Scientist: The target is bacterial phosphopantetheine adenylyltransferase: MHQAICAGSFDPPTDGHINIVSRGLKMFDKVIVAVAMNTSKDTLFTVHERVEMLREIFADYQNVEIDAFEGLLVEYAKKRGVHTILRGLRTIGDYDYESQMALANKTLDPDIEFLYMMTEGKYAHISSSVIKEVIRFGGSGCGMIHPLVARRLKEKLLRKGS

The starting minibinder is: SKPMRELVKYLVSVEESDPKEVKANAKKRKEELLNLAGQIDDPNDILIFLSILAFQVEDKEIEKEVKAVSKEKISSEEKKKKLIKLLDKLLNN

The predicted pose of the binder on its target:
Amino acid sequence: MHQAICAGSFDPPTDGHINIVSRGLKMFDKVIVAVAMNTSKDTLFTVHERVEMLREIFADYQNVEIDAFEGLLVEYAKKRGVHTILRGLRTIGDYDYESQMALANKTLDPDIEFLYMMTEGKYAHISSSVIKEVIRFGGSGCGMIHPLVARRLKEKLLRKGS
Amino acid sequence: SKPMRELVKYLVSVEESDPKEVKANAKKRKEELLNLAGQIDDPNDILIFLSILAFQVEDKEIEKEVKAVSKEKISSEEKKKKLIKLLDKLLNN
């Protein structure tokens, strides 16, 4: 069985994330979508909320597992017996950063491989800040986030007295 | 190595944070970060760490200087010394 881990904050999950996972399933028998439990930065959604959104998004997928992990990604991958990390790239600047982070992780575990997929053009503009702005101004988020994510995001952002 | 593991943990802890907040955090932990970098034997590991941190804090001058050091034909000891000086410079800017 060939497996890959797609790790990230997923705060919130986006259509770009869904696209990368879906394309990963053309190359791998199983993709683990792993929510990073990074306690040192503020997130809009709790880990539980992010995991639940991902489980709903991928409910009809047979070969997607949703998980959460603490600590270093390469240590998590080793525990899972998975040797491939799948990530998306949006820009050339992302490539410089991502390649250096991949090198950093390989110094810790040389058996881990990073596989990068270029983000499709229609998802290249999707970011957490853009999505939040669209929702704050009454946009639906269509084409950027799943409808259930848009609903949850409205609850978090608009109920603060917009 | 253990020092490199701690430096990577640090980079992960500030990932996706605002550059000004990363800069302030790194300056607050200056002595810890310099001590860990000093324990690293392979200057290429220090290079990797410094490249990422300079990018995260958006210090374009340090980014250029690190890239220049990576291309120099100098001893590992000399490369490490230069990279530690650049890290110190980054944390004092």

Colleague: All structures and binding effects here are computed predictions, not experimental measurements.

Scientist: What happens to affinity when K9Y, V12I and I52V enter the binder?

Colleague: Predicted affinity falls, so the starting design remains the current lead. Originally, K9 rests against target L72, V12's backbone hydrogen-bonds to target N38, and I52 meets target Y97, Q100 and M101. The variant cannot be placed reliably, leaving the cause unclear.

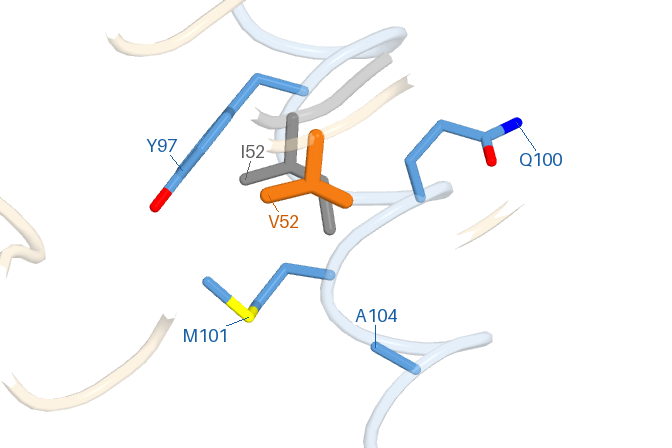
I52V beside target Y97, Q100 and M101, with the old side chain gray, the new one orange and target residues blue. Here and below, any dashes link polar atoms that lie close in one sampled model; a bond that most other predictions lack is treated as absent in the text.

Scientist: Should R5F, V12S and E16D be considered a gain-of-binding combination?

Colleague: No, predicted binding drops sharply, with no dependable pose. Phenylalanine cannot keep R5's salt bridge to target E75, and shortening E16 may strain its bridge to target K41.

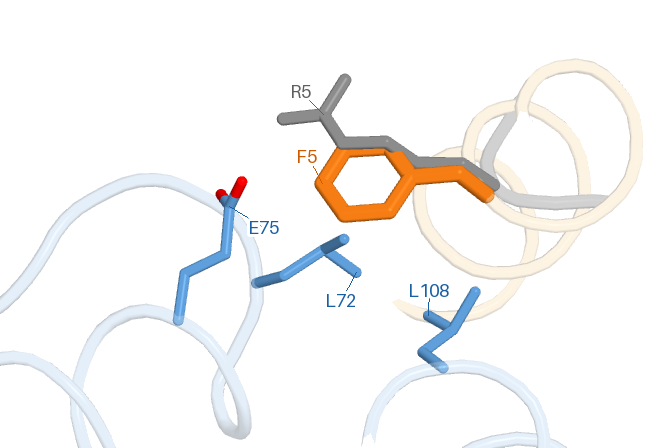
R5F beside target L72, E75 and L108.

Scientist: Do V12Q, S13Q and D45Y raise, lower or preserve binding?

Colleague: They raise predicted binding, and all join the current lead. In helix 1, Q12 trades the bond to target N38 for hydrogen bonds to the backbone of target G71 and L73, while Q13 adds a backbone bond to target T39. In helix 3, Y45 lies against target T107, which aspartate only grazed. Their individual contributions cannot be separated.

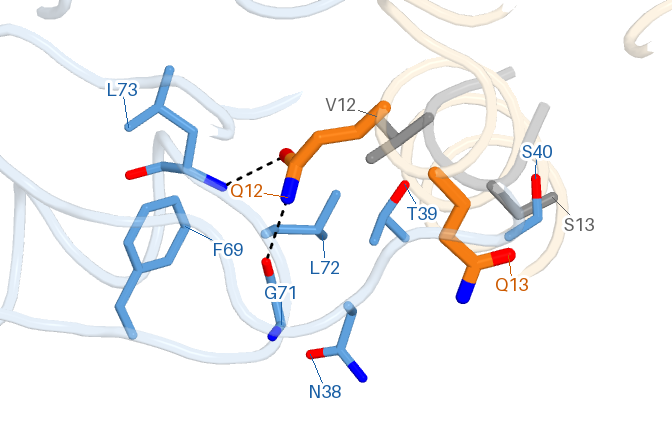
V12Q and S13Q with target N38 to S40 and G71 to L73.

Scientist: Is V14N tolerated without loss of affinity?

Colleague: Yes, modelled affinity even improves, so it stays. Valine only brushed target S40, whereas asparagine's amide hydrogen-bonds to it, and binder S17 gains a bond to target K41's backbone. These gains apparently outweigh losses that include binder E15's salt bridge to target R87.

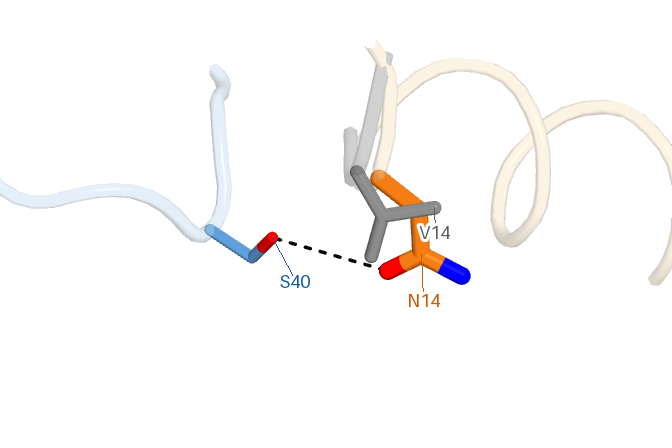
V14N beside target S40.

Scientist: How does affinity respond to S1Q, R5L and E16H?

Colleague: It is predicted to fall steeply, and no reliable pose emerges. S1 hardly reached target L108, so losing the charges that pair with target E75 and K41 seems the likelier cause.

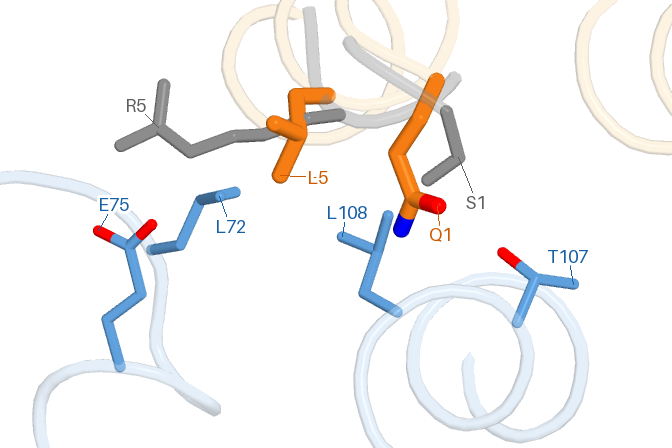
R5L and S1Q with target L72, E75 and L108.

Scientist: Does L11F count as a gain-of-binding mutation?

Colleague: No, it is about neutral in the prediction, and the current lead keeps leucine. The larger ring improves contact with target M101, but binder M4 loses target L108 and binder I48 shifts from target A104 to Q100. Gains and losses may cancel.

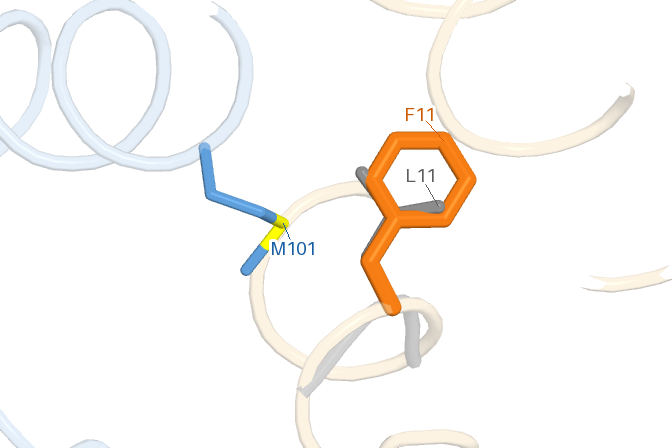
L11F beside target M101.

Scientist: Is binding raised, lowered or preserved by M4L, E16N and F55R?

Colleague: Predicted binding is lowered. L4 still meets target T107 and L108, and R55 keeps target Y97 while bonding to target G93's backbone. Uncharged N16, however, gives up the salt bridge to target K41 and the hydrogen bond to target S9, plausibly the main cost.

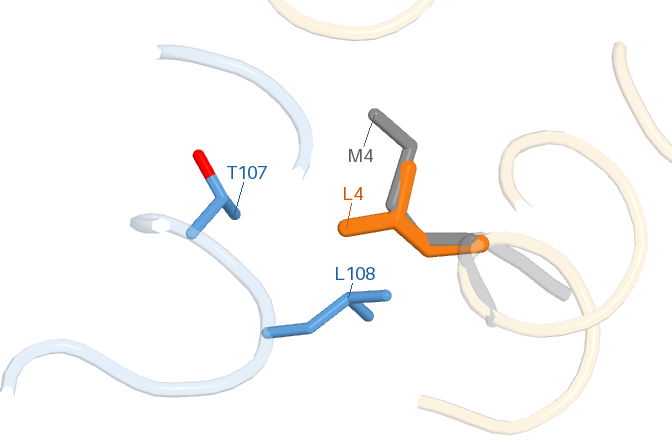
M4L beside target T107 and L108.

Scientist: Can the binder take R5K, Q13L and E15V without losing affinity?

Colleague: No, the computed loss is large. K5 retains the bridge to target E75, and position 15 remains marginal. L13 loses backbone bonds to the target's T39 and S40 loop, and binder S17 releases target K41. A looser hold on that loop may be responsible.

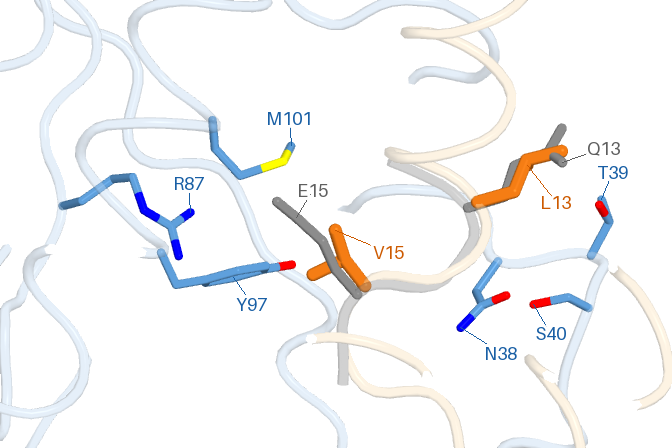
Q13L and E15V with target N38 to S40, Y97 and M101.

Scientist: What do Q12N, E15Q and F55Y do to affinity?

Colleague: Modelled affinity falls sharply, although Q15 gains packing against target M101 and Y55 hydrogen-bonds to target D94. N12 bonds to target N105 instead of the backbone of G71 and L73, suggesting that asparagine, one carbon shorter, lacks glutamine's reach.

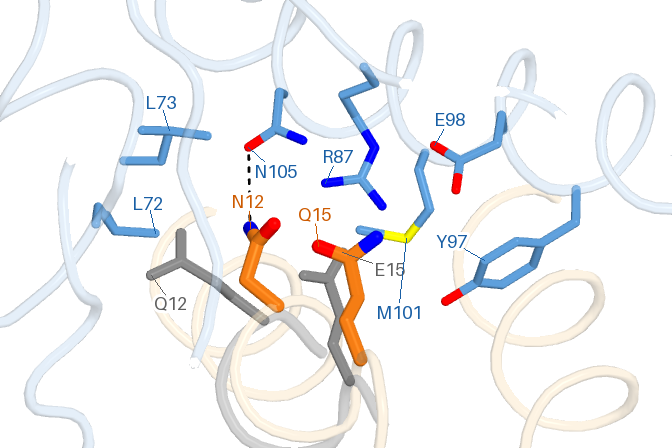
Q12N and E15Q with target L72, L73, M101 and N105.

Scientist: Would Q13S, N14F and I52L make a gain-of-binding variant?

Colleague: No, it is expected to bind far more weakly. S13 still bonds to target T39 and S40, and L52 keeps isoleucine's partners. F14 touches target S40 without asparagine's hydrogen bond, while binder E16 and S17 lose bonds to target S9 and S40, respectively. The bulky ring may disturb this polar network.

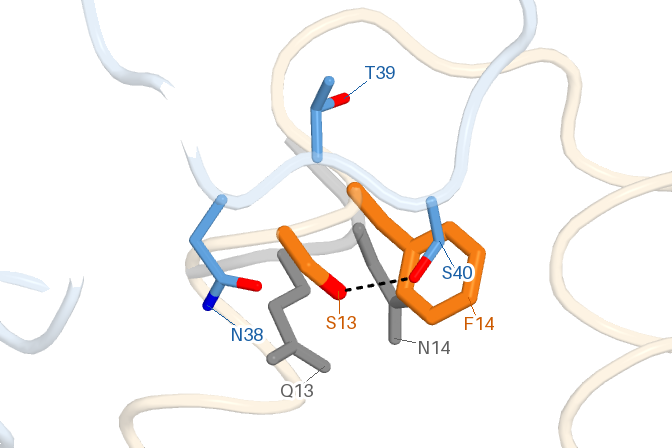
Q13S and N14F with target N38, T39 and S40.

Scientist: Tell me whether K9Y, E21K and I52V raise, lower or preserve binding.

Colleague: They raise it in the prediction and enter the current lead. Y9 keeps lysine's contact with target L72, adds G71 and hydrogen-bonds to target N38. Position 21 in helix 2, previously without a steady partner, now forms a salt bridge with target D42. V52 retains isoleucine's contacts. K9Y and I52V also appeared in the first round, which casts suspicion on V12I there, though the backgrounds differ.

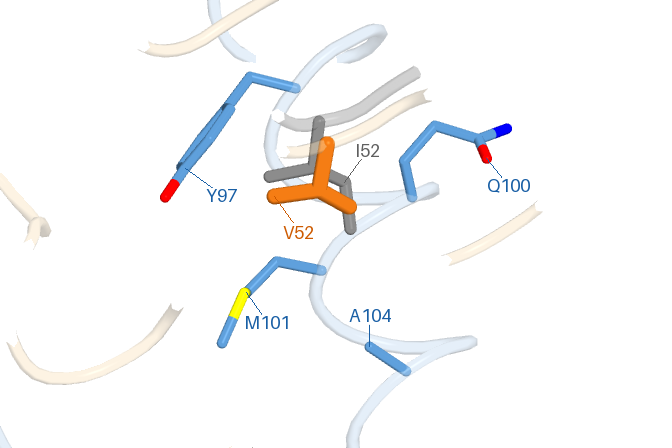
I52V with target Y97, Q100, M101 and A104.

Scientist: Are V8E, Y9M and Q12I tolerated?

Colleague: No, much of the predicted affinity is lost, and the pose is uncertain. V8 nestles among target L72, A104, N105 and L108, a largely nonpolar patch where a charge probably fits badly. The other mutations remove hydrogen-bonding side chains.

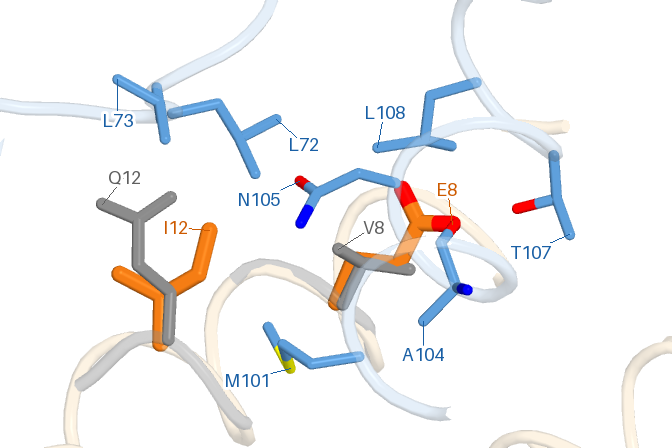
V8E and Q12I laid onto the earlier design's pose, with target L72, L73, A104 and L108.

Scientist: What happens to affinity with E15Q alone?

Colleague: Computed affinity holds roughly steady, so E15 stays. This loop glutamate only skims the target. Glutamine settles against target M101, but binder E16 loses packing with target K41. That hints that E15Q was not the main problem when combined with Q12N and F55Y.

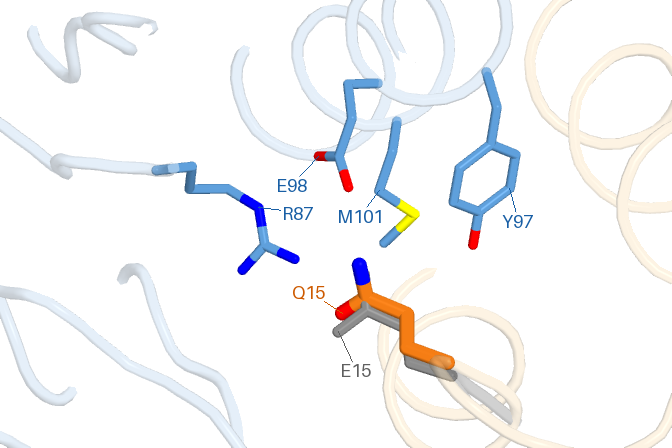
E15Q with target R87, Y97, E98 and M101.

Scientist: Should R5N, L11P and Q13E be counted as gaining binding?

Colleague: No, the predicted loss is severe, with no trustworthy pose. N5 lacks the charge for target E75, and proline may distort helix 1 where L11 met target M101. Q13 held target S40 through its backbone, so the effect of glutamate there is unclear.

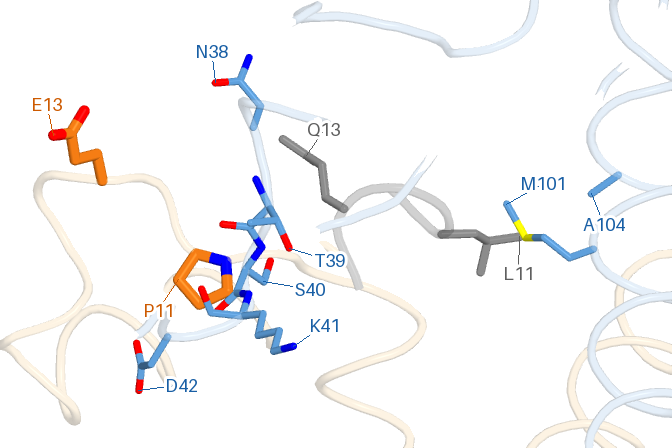
Q13E and L11P laid onto the earlier design's pose, with target N38 to D42 and M101.

Scientist: Do R5F, Y9W and N14T strengthen, weaken or preserve binding?

Colleague: They greatly weaken modelled binding, and the variant has no reliable placement. F5 cannot bridge to target E75, and W9 lacks the tyrosine hydroxyl that probably engages target N38. N14 only grazes target S40 in the current lead, so its replacement may matter less.

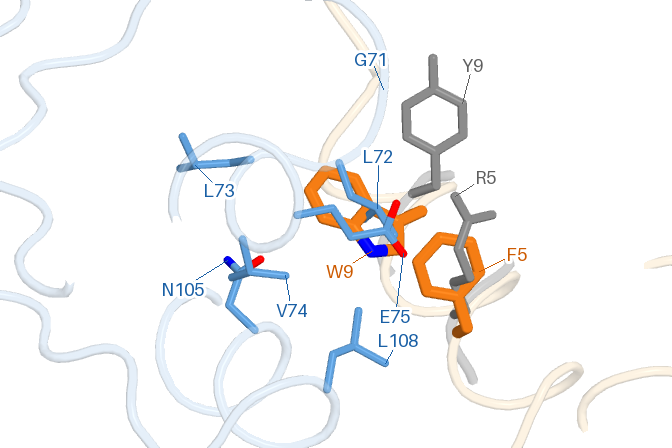
Y9W and R5F laid onto the earlier design's pose, with target G71, L72, E75 and L108.

Scientist: Are F55M, S76D and N92D accepted without loss of affinity?

Colleague: Yes, predicted affinity even improves, and all are kept. F55 leaned on target Y97, whereas flexible methionine also reaches target D96 and Q100. Binder E15 gains a hydrogen bond to target Y97. Positions 76 and 92 in helix 5 make no lasting contact before or after, though their added charge could contribute.

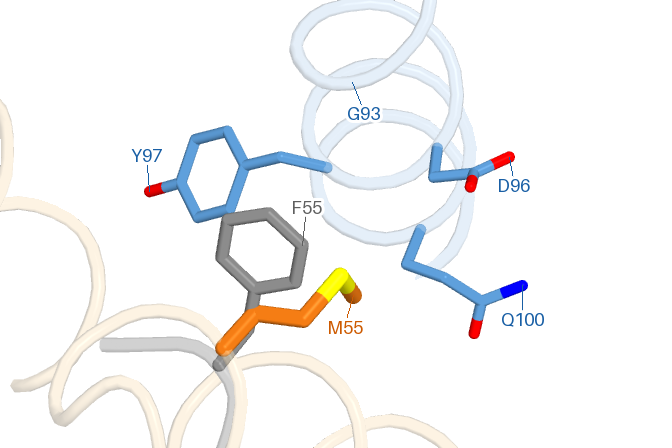
F55M with target G93, D96, Y97 and Q100.

Scientist: Which design comes out best overall?

Colleague: The one carrying K9Y, V12Q, S13Q, V14N, E21K, D45Y, I52V, F55M, S76D and N92D, which is predicted to bind far better than the start, with a confidently modelled interface: SKPMRELVYYLQQNEESDPKKVKANAKKRKEELLNLAGQIDDPNYILIFLSVLAMQVEDKEIEKEVKAVSKEKISDEEKKKKLIKLLDKLLDN

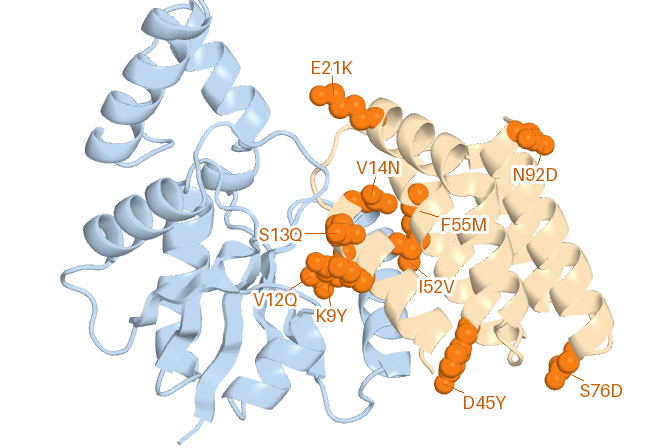
The final complex, with the target pale blue, the binder pale orange and side chains that differ from the start as orange spheres.

Scientist: What does this target want from a binder?

Colleague: The predictions favor two helices laying largely nonpolar side chains against target L72 and the helical stretch from D96 to L108. Binder helix 1 supplies M4, V8 and L11. Helix 3 supplies Y45, I48, valine or isoleucine at 52, and flexible M55, with Q56 hydrogen-bonding to target Y97.

Along the target's loops, they favor hydrogen bonders of suitable reach: binder Y9 for target N38, Q12 for the backbone of target G71 and L73, and Q13 with its backbone against target T39 and S40. Asparagine at 14 helps on its own, though its bond later fades. Charges complete the fit, with binder R5, E16 and K21 opposite target E75, K41 and D42.

They disfavor removing the charge at binder 5 or 16, shortening Q12 or making it nonpolar, and placing a charge at 8, proline at 11 or bulky hydrophobic residues at 13 and 14. Those warnings all come from combined mutations, so each remains an inference.